# Reading an antibody interface on ZapA

A tyrosine projects from a helix of ZapA, a cell division protein from Prevotellaceae, offering a ring to pack against and a hydroxyl for hydrogen bonding. Around it lies the site our antibody Fv is modelled to bind. All structures and outcomes here are computed, with no experiment behind them.

Target sequence: MAEENNKLHIKLHVYDTDISVNVLRDDEAYYRRAAKLITDTVNTYAAVFKGRKTDKELLYMALIDIALRFEKESGRNDTAPYSDILGKLTSEIEEALK

Starting design: VH: EVQLVESGGGLVQPKGSLKLSCAASGFTFSSHIMNWVRQAPGKGLEWVARIDSKSNNYATYYADSVKDRFTISRDDSQSMLYLQMNNLKTEDTAMYYCVRTNELKLALLNLEYFDYWGQGTLVTVSA VL: DIQMTQSTSSLSASLGDRVTISCRASQDVDFYVNWYQQKPDGTVKVLIYYANNLQSGVPSRFSGSGSGTDYSLTISNLEQEDIATYFCQQSYTVPVTFGGGTKLEIK

Predicted complex (target, then binder):
């Protein structure tokens, strides 16, 4: 009975499928963004291929696309890349405040 | 609105030189691949030259028919594309189009097509 | 280099007709075919990219199809403004190459 206010039952619409999940309230936005990212990626490949690929193939293409983004970001996960990103963000913020 | 405006065409004798210009506006010029495409009178279209954006080190490519005689270049600060044409031949007589490549880059495929064309500038090479 | 062949150089049709323009590549180009329209005044625009994708702003009466070496552009319900020369172009390899063009006239 503990943590009722900290947990949600939500339904994610992902491309053509609904998936029921239990999530922490603080994580709900991440789940909804993930569902949207998957749906948008599948639809991008579906539009390009115009029925030349099955839904299964389109889903694997989207999965590879997203997995590559993750693998490239994981390869950037050391001190030097974080310093570069923070430097760029600082410069962009300073430029915007002029 | 995307605009491409060519200039510098004219009448020139064989073995002469001419420099074409293209003024671009309405888009981020520095992020696009740019091309020259030509059309001889009464003939079809022929790709001439390509220059990539800064992200690909401004790599250049030429049709065999113009290699070592033509040089494509760009000035991103002024949004200008150029074609220096040397040692011109009568076969180079054509309308020259400034052409933008649209690139749809996905992890699994890269689509390229010529989405905006200028009105062209006429080059006539005659003795 | 890949040769693109449009075997019909000129075509006449009536308003409202369905017209198909063919293009053959000298090797498999794996759907990397684009189609361009050149109006009589010389203005050029893209109609179709990647064999069958309609460019934004192009009327839905234009469509593309094909695979391998054989591709086509179809214009349904032909209109007066469709008087133009149509070019296919492969984007599979450099140098990109165009078909010879098919001039479309209205009877």
């Amino acid at each position: 009975m503990a943590e009722e206010n900290n947990k949600l039952h939500i339904k994610l619409h992902v491309y053509d499928t609904d998936i029921s999940v239990n999530v922490l309230r603080d994580d709900e936005a991440y789940y909804r963004r993930a569902a949207k990212l998957i749906t948008d990626t599948v639809n991008t490949y579906a539009a390009v291929f115009k029925g030349r690929k099955t839904d299964k193939e389109l889903l694997y293409m989207a999965l590879i696309d997203i997995a590559l983004r993750f693998e490239k970001e994981s390869g950037r996960n050391d001190t030097a890349p974080y310093s570069d990103i923070l430097g760029k963000l600082t410069s962009e913020i300073e430029e915007a405040l002029k | 609105e995307v605009q491409l405006v060519e200039s510098g065409g004219g009448l020139v004798q064989p073995k002469g030189s001419l420099k074409l210009s293209c003024a671009a506006s309405g888009f981020t010029f520095s992020s696009h691949i740019m091309n020259w495409v030509r059309q001889a009178p009464g003939k079809g279209l022929e790709w001439v030259a390509r220059i990539d954006s800064k992200s690909n080190n401004y790599a250049t490519y030429y049709a065999d028919s113009v290699k070592d005689r033509f040089t494509i270049s760009r000035d991103d600060s002024q949004s200008m594309l150029y074609l220096q044409m040397n040692n011109l031949k009568t076969e180079d007589t054509a309308m020259y189009y400034c052409v933008r490549t649209n690139e749809l880059k996905l992890a699994l495929l890269n689509l390229e097509y010529f989405d905006y064309w200028g009105q062209g500038t006429l080059v006539t090479v005659s003795a | 280099d890949i040769q693109m062949t449009q075997s019909t150089s000129s075509l006449s049709a009536s308003l409202g007709d369905r017209v198909t323009i063919s293009c053959r590549a000298s090797q498999d180009v794996d759907f990397y075919v684009n189609w361009y329209q050149q109006k009589p005044d010389g203005t050029v625009k893209v109609l179709i990219y990647y064999a069958n994708n309609l460019q934004s702003g192009v009327p839905s009466r234009f469509s593309g199809s094909g695979s391998g070496t054989d591709y086509s552009l179809t214009i349904s319900n032909l209109e007066q403004e469709d008087i133009a020369t149509y070019f296919c172009q492969q984007s599979y390899t450099v140098p990109v190459t165009f078909g010879g063009g098919t001039k479309l006239e209205i009877k």

Numbering runs sequentially along each chain. Binder residues are labelled VH or VL, and all others belong to the target.

That tyrosine is Tyr45. In CDR-H3, VH Leu106, VH Ala107 and VH Leu108 gather around it, while VH Leu109 lies against Val48 and Phe49. The VL loops reach toward Lys50 and Arg52, in a target loop. Each design makes one swap in the best design so far and is compared with it.

## CDR-H3 beside Met61 and Ile64

Consider VH Leu108Lys, which greatly worsens predicted binding. The leucine packs against Tyr45, Met61 and Ile64, and its backbone hydrogen-bonds to Tyr45. The lysine design has no reliable pose, but a charge is probably costly among these nonpolar neighbours.

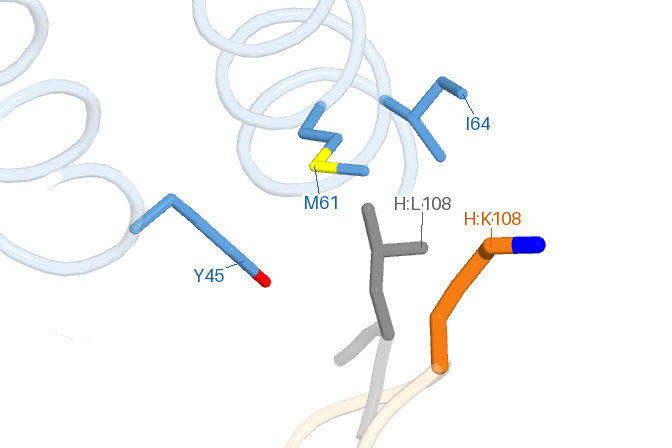
VH Leu108Lys is overlaid on the earlier pose near Tyr45, Met61 and Ile64, with the old side chain gray, the new one orange and target residues blue. Here and below, any dashes link polar atoms that lie close in one sampled model; a bond that most other predictions lack is treated as absent in the text.

For VH Leu108Tyr, predicted affinity goes down. Again the pose is too uncertain to show what replaces the leucine's contacts, so the reason stays open.

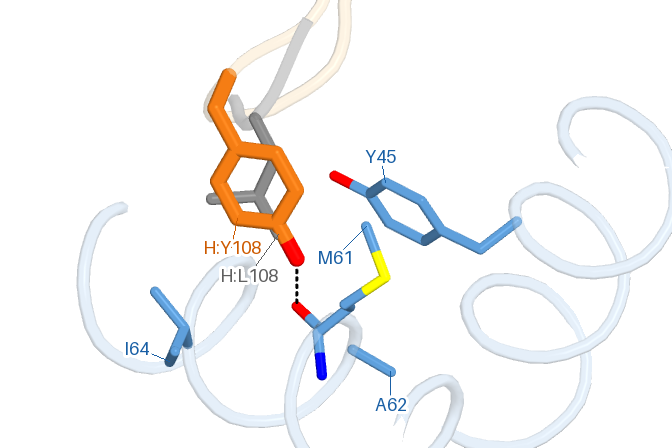
VH Leu108Tyr is shown with Tyr45, Met61, Ala62 and Ile64.

## The target loop and the helix before it

The VL Asn52Asp design is predicted to bind about as tightly as the best design so far, and is not kept. A hydrogen bond to Arg52 becomes a salt bridge, and packing on Lys50 persists. Elsewhere, VH Ala107 gains a backbone hydrogen bond to Asp65, while VH Leu109 loses Val48 and VL Tyr50 loses its backbone bond to Arg52. These changes may cancel out.

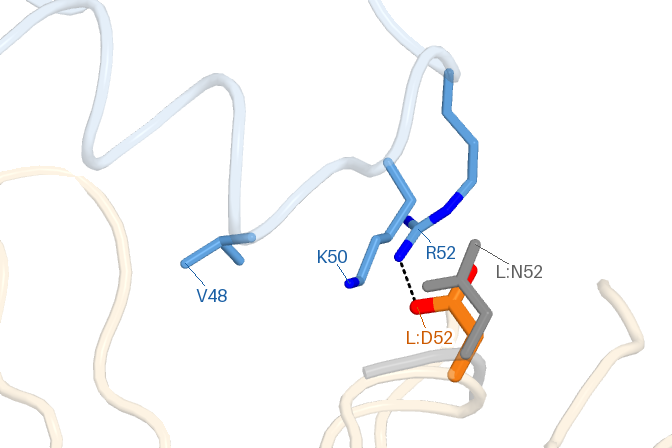
VL Asn52Asp is shown with Val48, Lys50 and Arg52.

Next comes VH Leu106Ile, and the predicted outcome is a decline. Leucine rests on Thr44 and Tyr45, whereas the isoleucine design cannot be placed with confidence. The two residues are isomers, which suggests that shape matters here.

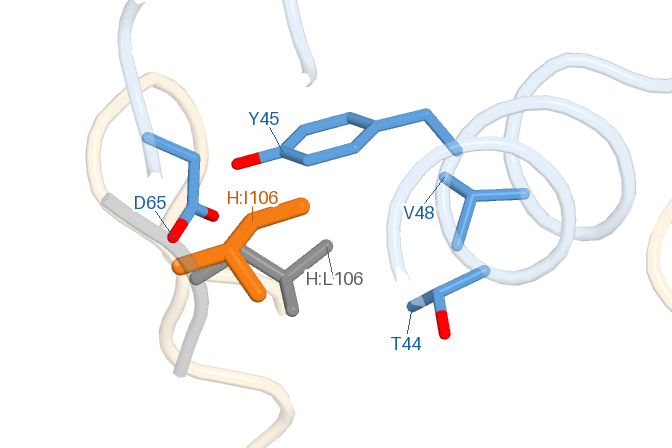
VH Leu106Ile is overlaid on the earlier pose near Thr44, Tyr45 and Val48.

Here is the takeaway for VL Tyr50Trp: predicted binding deteriorates. Tryptophan retains the packing on Val48 and Arg52 and the backbone bond to Arg52, but loses Phe49. The larger ring may fit less well, even though VH Ala107 gains a backbone bond to Asp65.

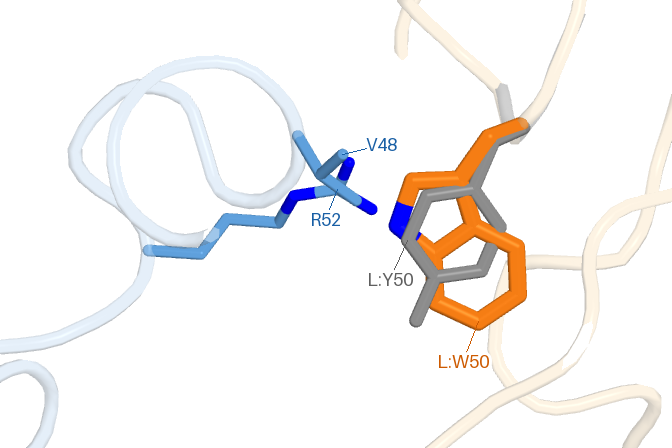
VL Tyr50Trp is shown with Val48 and Arg52, with the old binder overlaid on the new pose.

Consider VH Leu109Val, which improves predicted binding. Leucine packs against Val48 and Phe49, yet the shorter valine only grazes Tyr45 and Val48. The contacts do not explain the gain. Valine is carried forward.

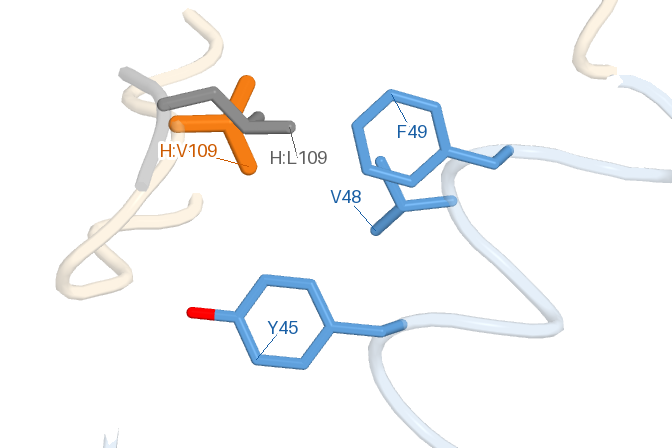
VH Leu109Val is shown with Tyr45, Val48 and Phe49.

## The VL loops around Lys50 and Arg52

For VL Phe31Tyr, predicted affinity is flat. Either ring in this CDR-L1 position packs against Arg52, and the added hydroxyl finds no partner on the target. Phenylalanine stays.

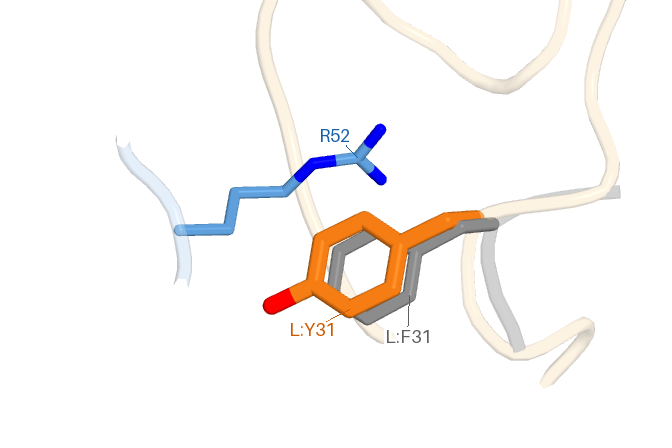
VL Phe31Tyr is shown with Arg52.

VL Asn52Asp, now made alongside VH Val109, is predicted to bind less tightly than the best design so far. The hydrogen bond to Arg52 again becomes a salt bridge, with no other contact changing. An exposed charge pair may not repay the cost of shedding water, though that does not explain why the swap was neutral earlier.

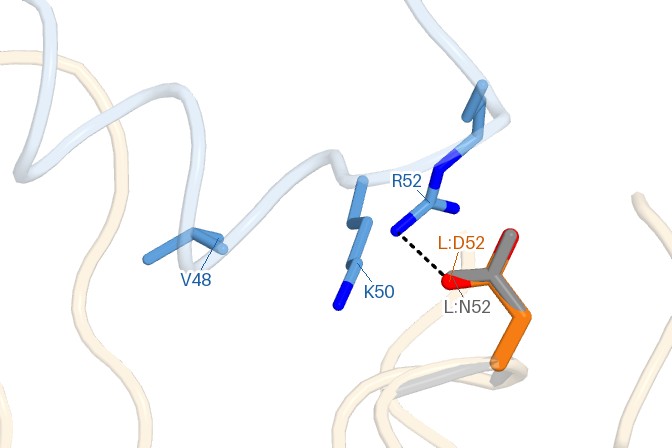
VL Asn52Asp is shown with Val48, Lys50 and Arg52, with the old binder overlaid on the new pose.

With VL Asn53His, the predicted outcome is an improvement. Histidine preserves the hydrogen bond to the Val48 backbone and adds packing against Val48 and Lys50, so the ring seems to do both jobs. Nearby, VH Val109 now reaches Phe49, and VL Asn52 trades its bond to Arg52 for a backbone bond to Lys50. Histidine is carried forward.

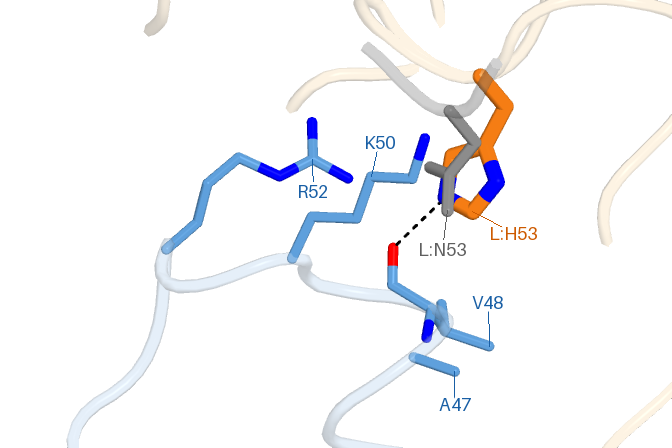
VL Asn53His is shown with Ala47, Val48, Lys50 and Arg52.

## The helix face from Thr44 to Phe49

Here is the takeaway for VH Val109Lys: predicted binding deteriorates sharply. Lysine touches Phe49 as valine does, but VL Tyr50 loses its packing on Phe49 and Arg52. A long, charged side chain plausibly disturbs this nonpolar patch, which both chains share.

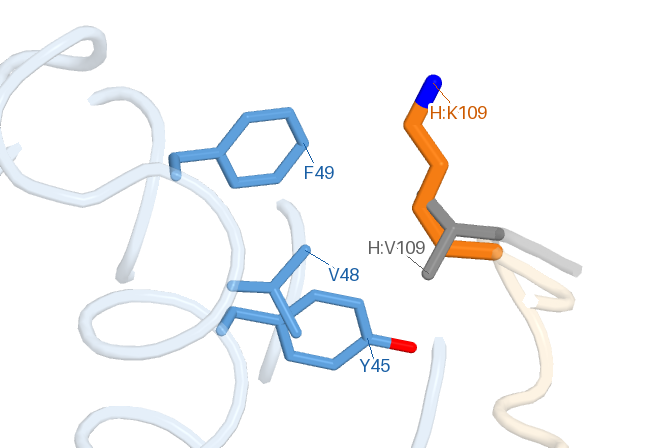
VH Val109Lys is shown with Tyr45, Val48 and Phe49.

Consider VH Leu106Ser, which greatly worsens predicted binding. Serine still touches Tyr45 and even hydrogen-bonds to it, and VH Val109 picks up Val48, but the packing on Thr44 is gone. A small polar group seems a poor substitute for leucine's nonpolar surface.

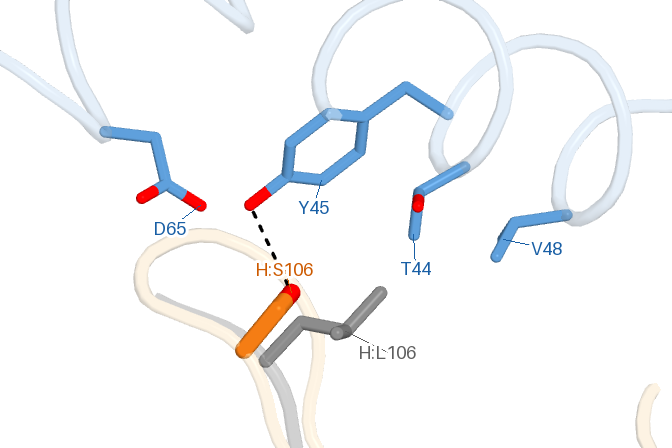
VH Leu106Ser is shown with Thr44, Tyr45, Val48 and Asp65.

For VH Leu106Val, predicted affinity goes down. Valine also holds Tyr45 and loses Thr44, with VH Val109 again gaining Val48. The decline is milder than with serine, perhaps because valine remains nonpolar. Like isoleucine, it branches close to the backbone, which may not suit this position.

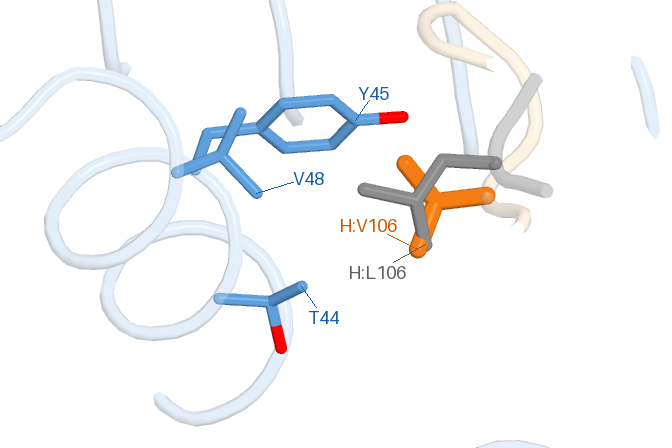
VH Leu106Val is shown with Thr44, Tyr45 and Val48.

## Where CDR-L2 and CDR-H3 meet the target

The VL His53Ser design is predicted to bind far less tightly than the best design so far. Serine keeps the hydrogen bond to the Val48 backbone but gives up the packing on Val48 and Lys50, and VL Asn52 switches back from Lys50 to Arg52. Asparagine, histidine and serine all make that bond to Val48, so histidine's advantage probably comes from its ring.

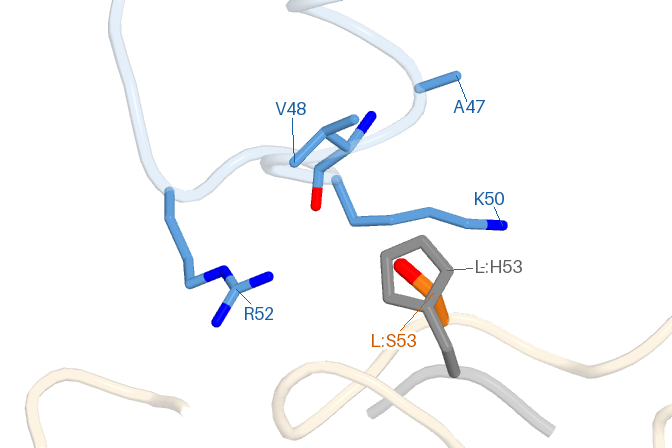
VL His53Ser is shown with Ala47, Val48, Lys50 and Arg52.

Now take VH Leu108Trp, for which the predicted outcome is an improvement. Tryptophan packs against Tyr45, Met61 and Ile64 as leucine does, and exchanges the backbone bond to Tyr45 for a hydrogen bond to the Met61 backbone. Elsewhere, VH Val109 gains Val48, and VL Tyr50 hydrogen-bonds to Arg52 while losing its packing on Phe49 and Arg52.

Since tyrosine fared worse here, an aromatic ring alone seems insufficient. The indole may combine a broad nonpolar face with a well-placed NH donor. Tryptophan is carried forward.

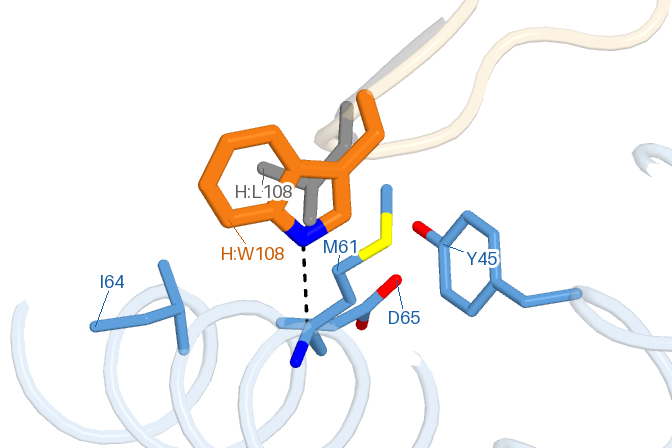
VH Leu108Trp is shown with Tyr45, Met61, Ile64 and Asp65.

Here is the takeaway for VL Tyr50Asp: predicted binding deteriorates sharply. Aspartate forms a salt bridge and a backbone bond with Arg52, and VL Asn52 bonds to that arginine too. However, the tyrosine's packing on Val48 disappears, and VH Val109 loses Phe49. The added polar contacts apparently cannot replace this nonpolar cover.

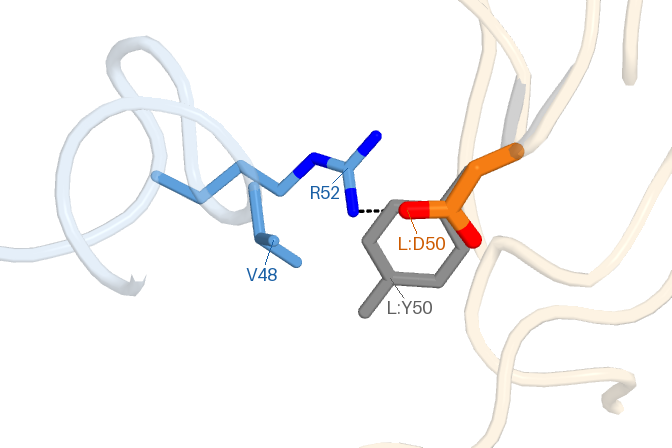
VL Tyr50Asp is shown with Val48 and Arg52, with the old binder overlaid on the new pose.

Consider VH Leu106Tyr, which greatly worsens predicted binding. Tyrosine retains Thr44 and Tyr45 and extends to Val48, while VH Val109 loses its own contact with Val48. At Arg52, VL Tyr50 shifts to a backbone bond and VL Asn52 gains a hydrogen bond. The bulky ring may crowd the loop, so touching more of the target need not mean a better fit.

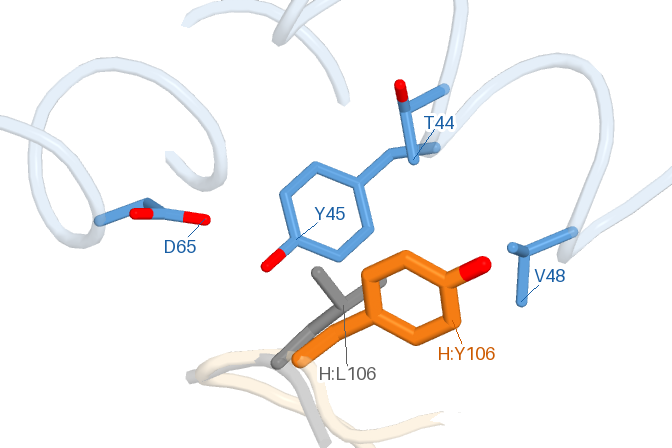
VH Leu106Tyr is shown with Thr44, Tyr45, Val48 and Asp65.

## What this ZapA site asks of a binder

The best design overall carries VH Leu109Val, VL Asn53His and VH Leu108Trp. It is predicted to bind far better than the starting design, with a confidently modelled interface.

Final design: VH: EVQLVESGGGLVQPKGSLKLSCAASGFTFSSHIMNWVRQAPGKGLEWVARIDSKSNNYATYYADSVKDRFTISRDDSQSMLYLQMNNLKTEDTAMYYCVRTNELKLAWVNLEYFDYWGQGTLVTVSA VL: DIQMTQSTSSLSASLGDRVTISCRASQDVDFYVNWYQQKPDGTVKVLIYYANHLQSGVPSRFSGSGSGTDYSLTISNLEQEDIATYFCQQSYTVPVTFGGGTKLEIK

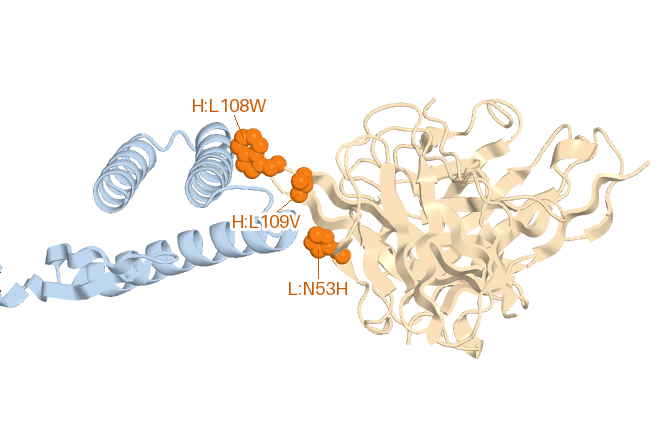
The whole final complex shows the target in pale blue, the binder in pale orange and the side chains that differ from the start as orange spheres.

The predictions favor close nonpolar packing around Tyr45 and Val48. At VH 106, leucine spans Thr44 and Tyr45 and outperforms every alternative tried. VH Ala107, never varied, bonds to Tyr45 through its backbone and touches Asp65. At VH 108, tryptophan is preferred, covering Tyr45, Met61 and Ile64 while bonding to the Met61 backbone. At VH 109, compact valine suits Val48 and Phe49.

Toward the target loop, the predictions favor rings that both pack and hydrogen-bond. Tyrosine at VL 50 covers Val48 and bonds to Arg52. Histidine at VL 53 lies against Val48 and Lys50 and, in the final model, bonds to the backbones of Ala47 and Val48. Neutral asparagine is the safer choice at VL 52, and VL 31 accepts phenylalanine or tyrosine against Arg52.

They disfavor lysine in the nonpolar patches, serine in place of a larger packing residue, and extra bulk at VH 106 or VL 50. Nor do they reward aspartate aimed at Arg52: the salt bridge forms each time, but predicted binding never improves.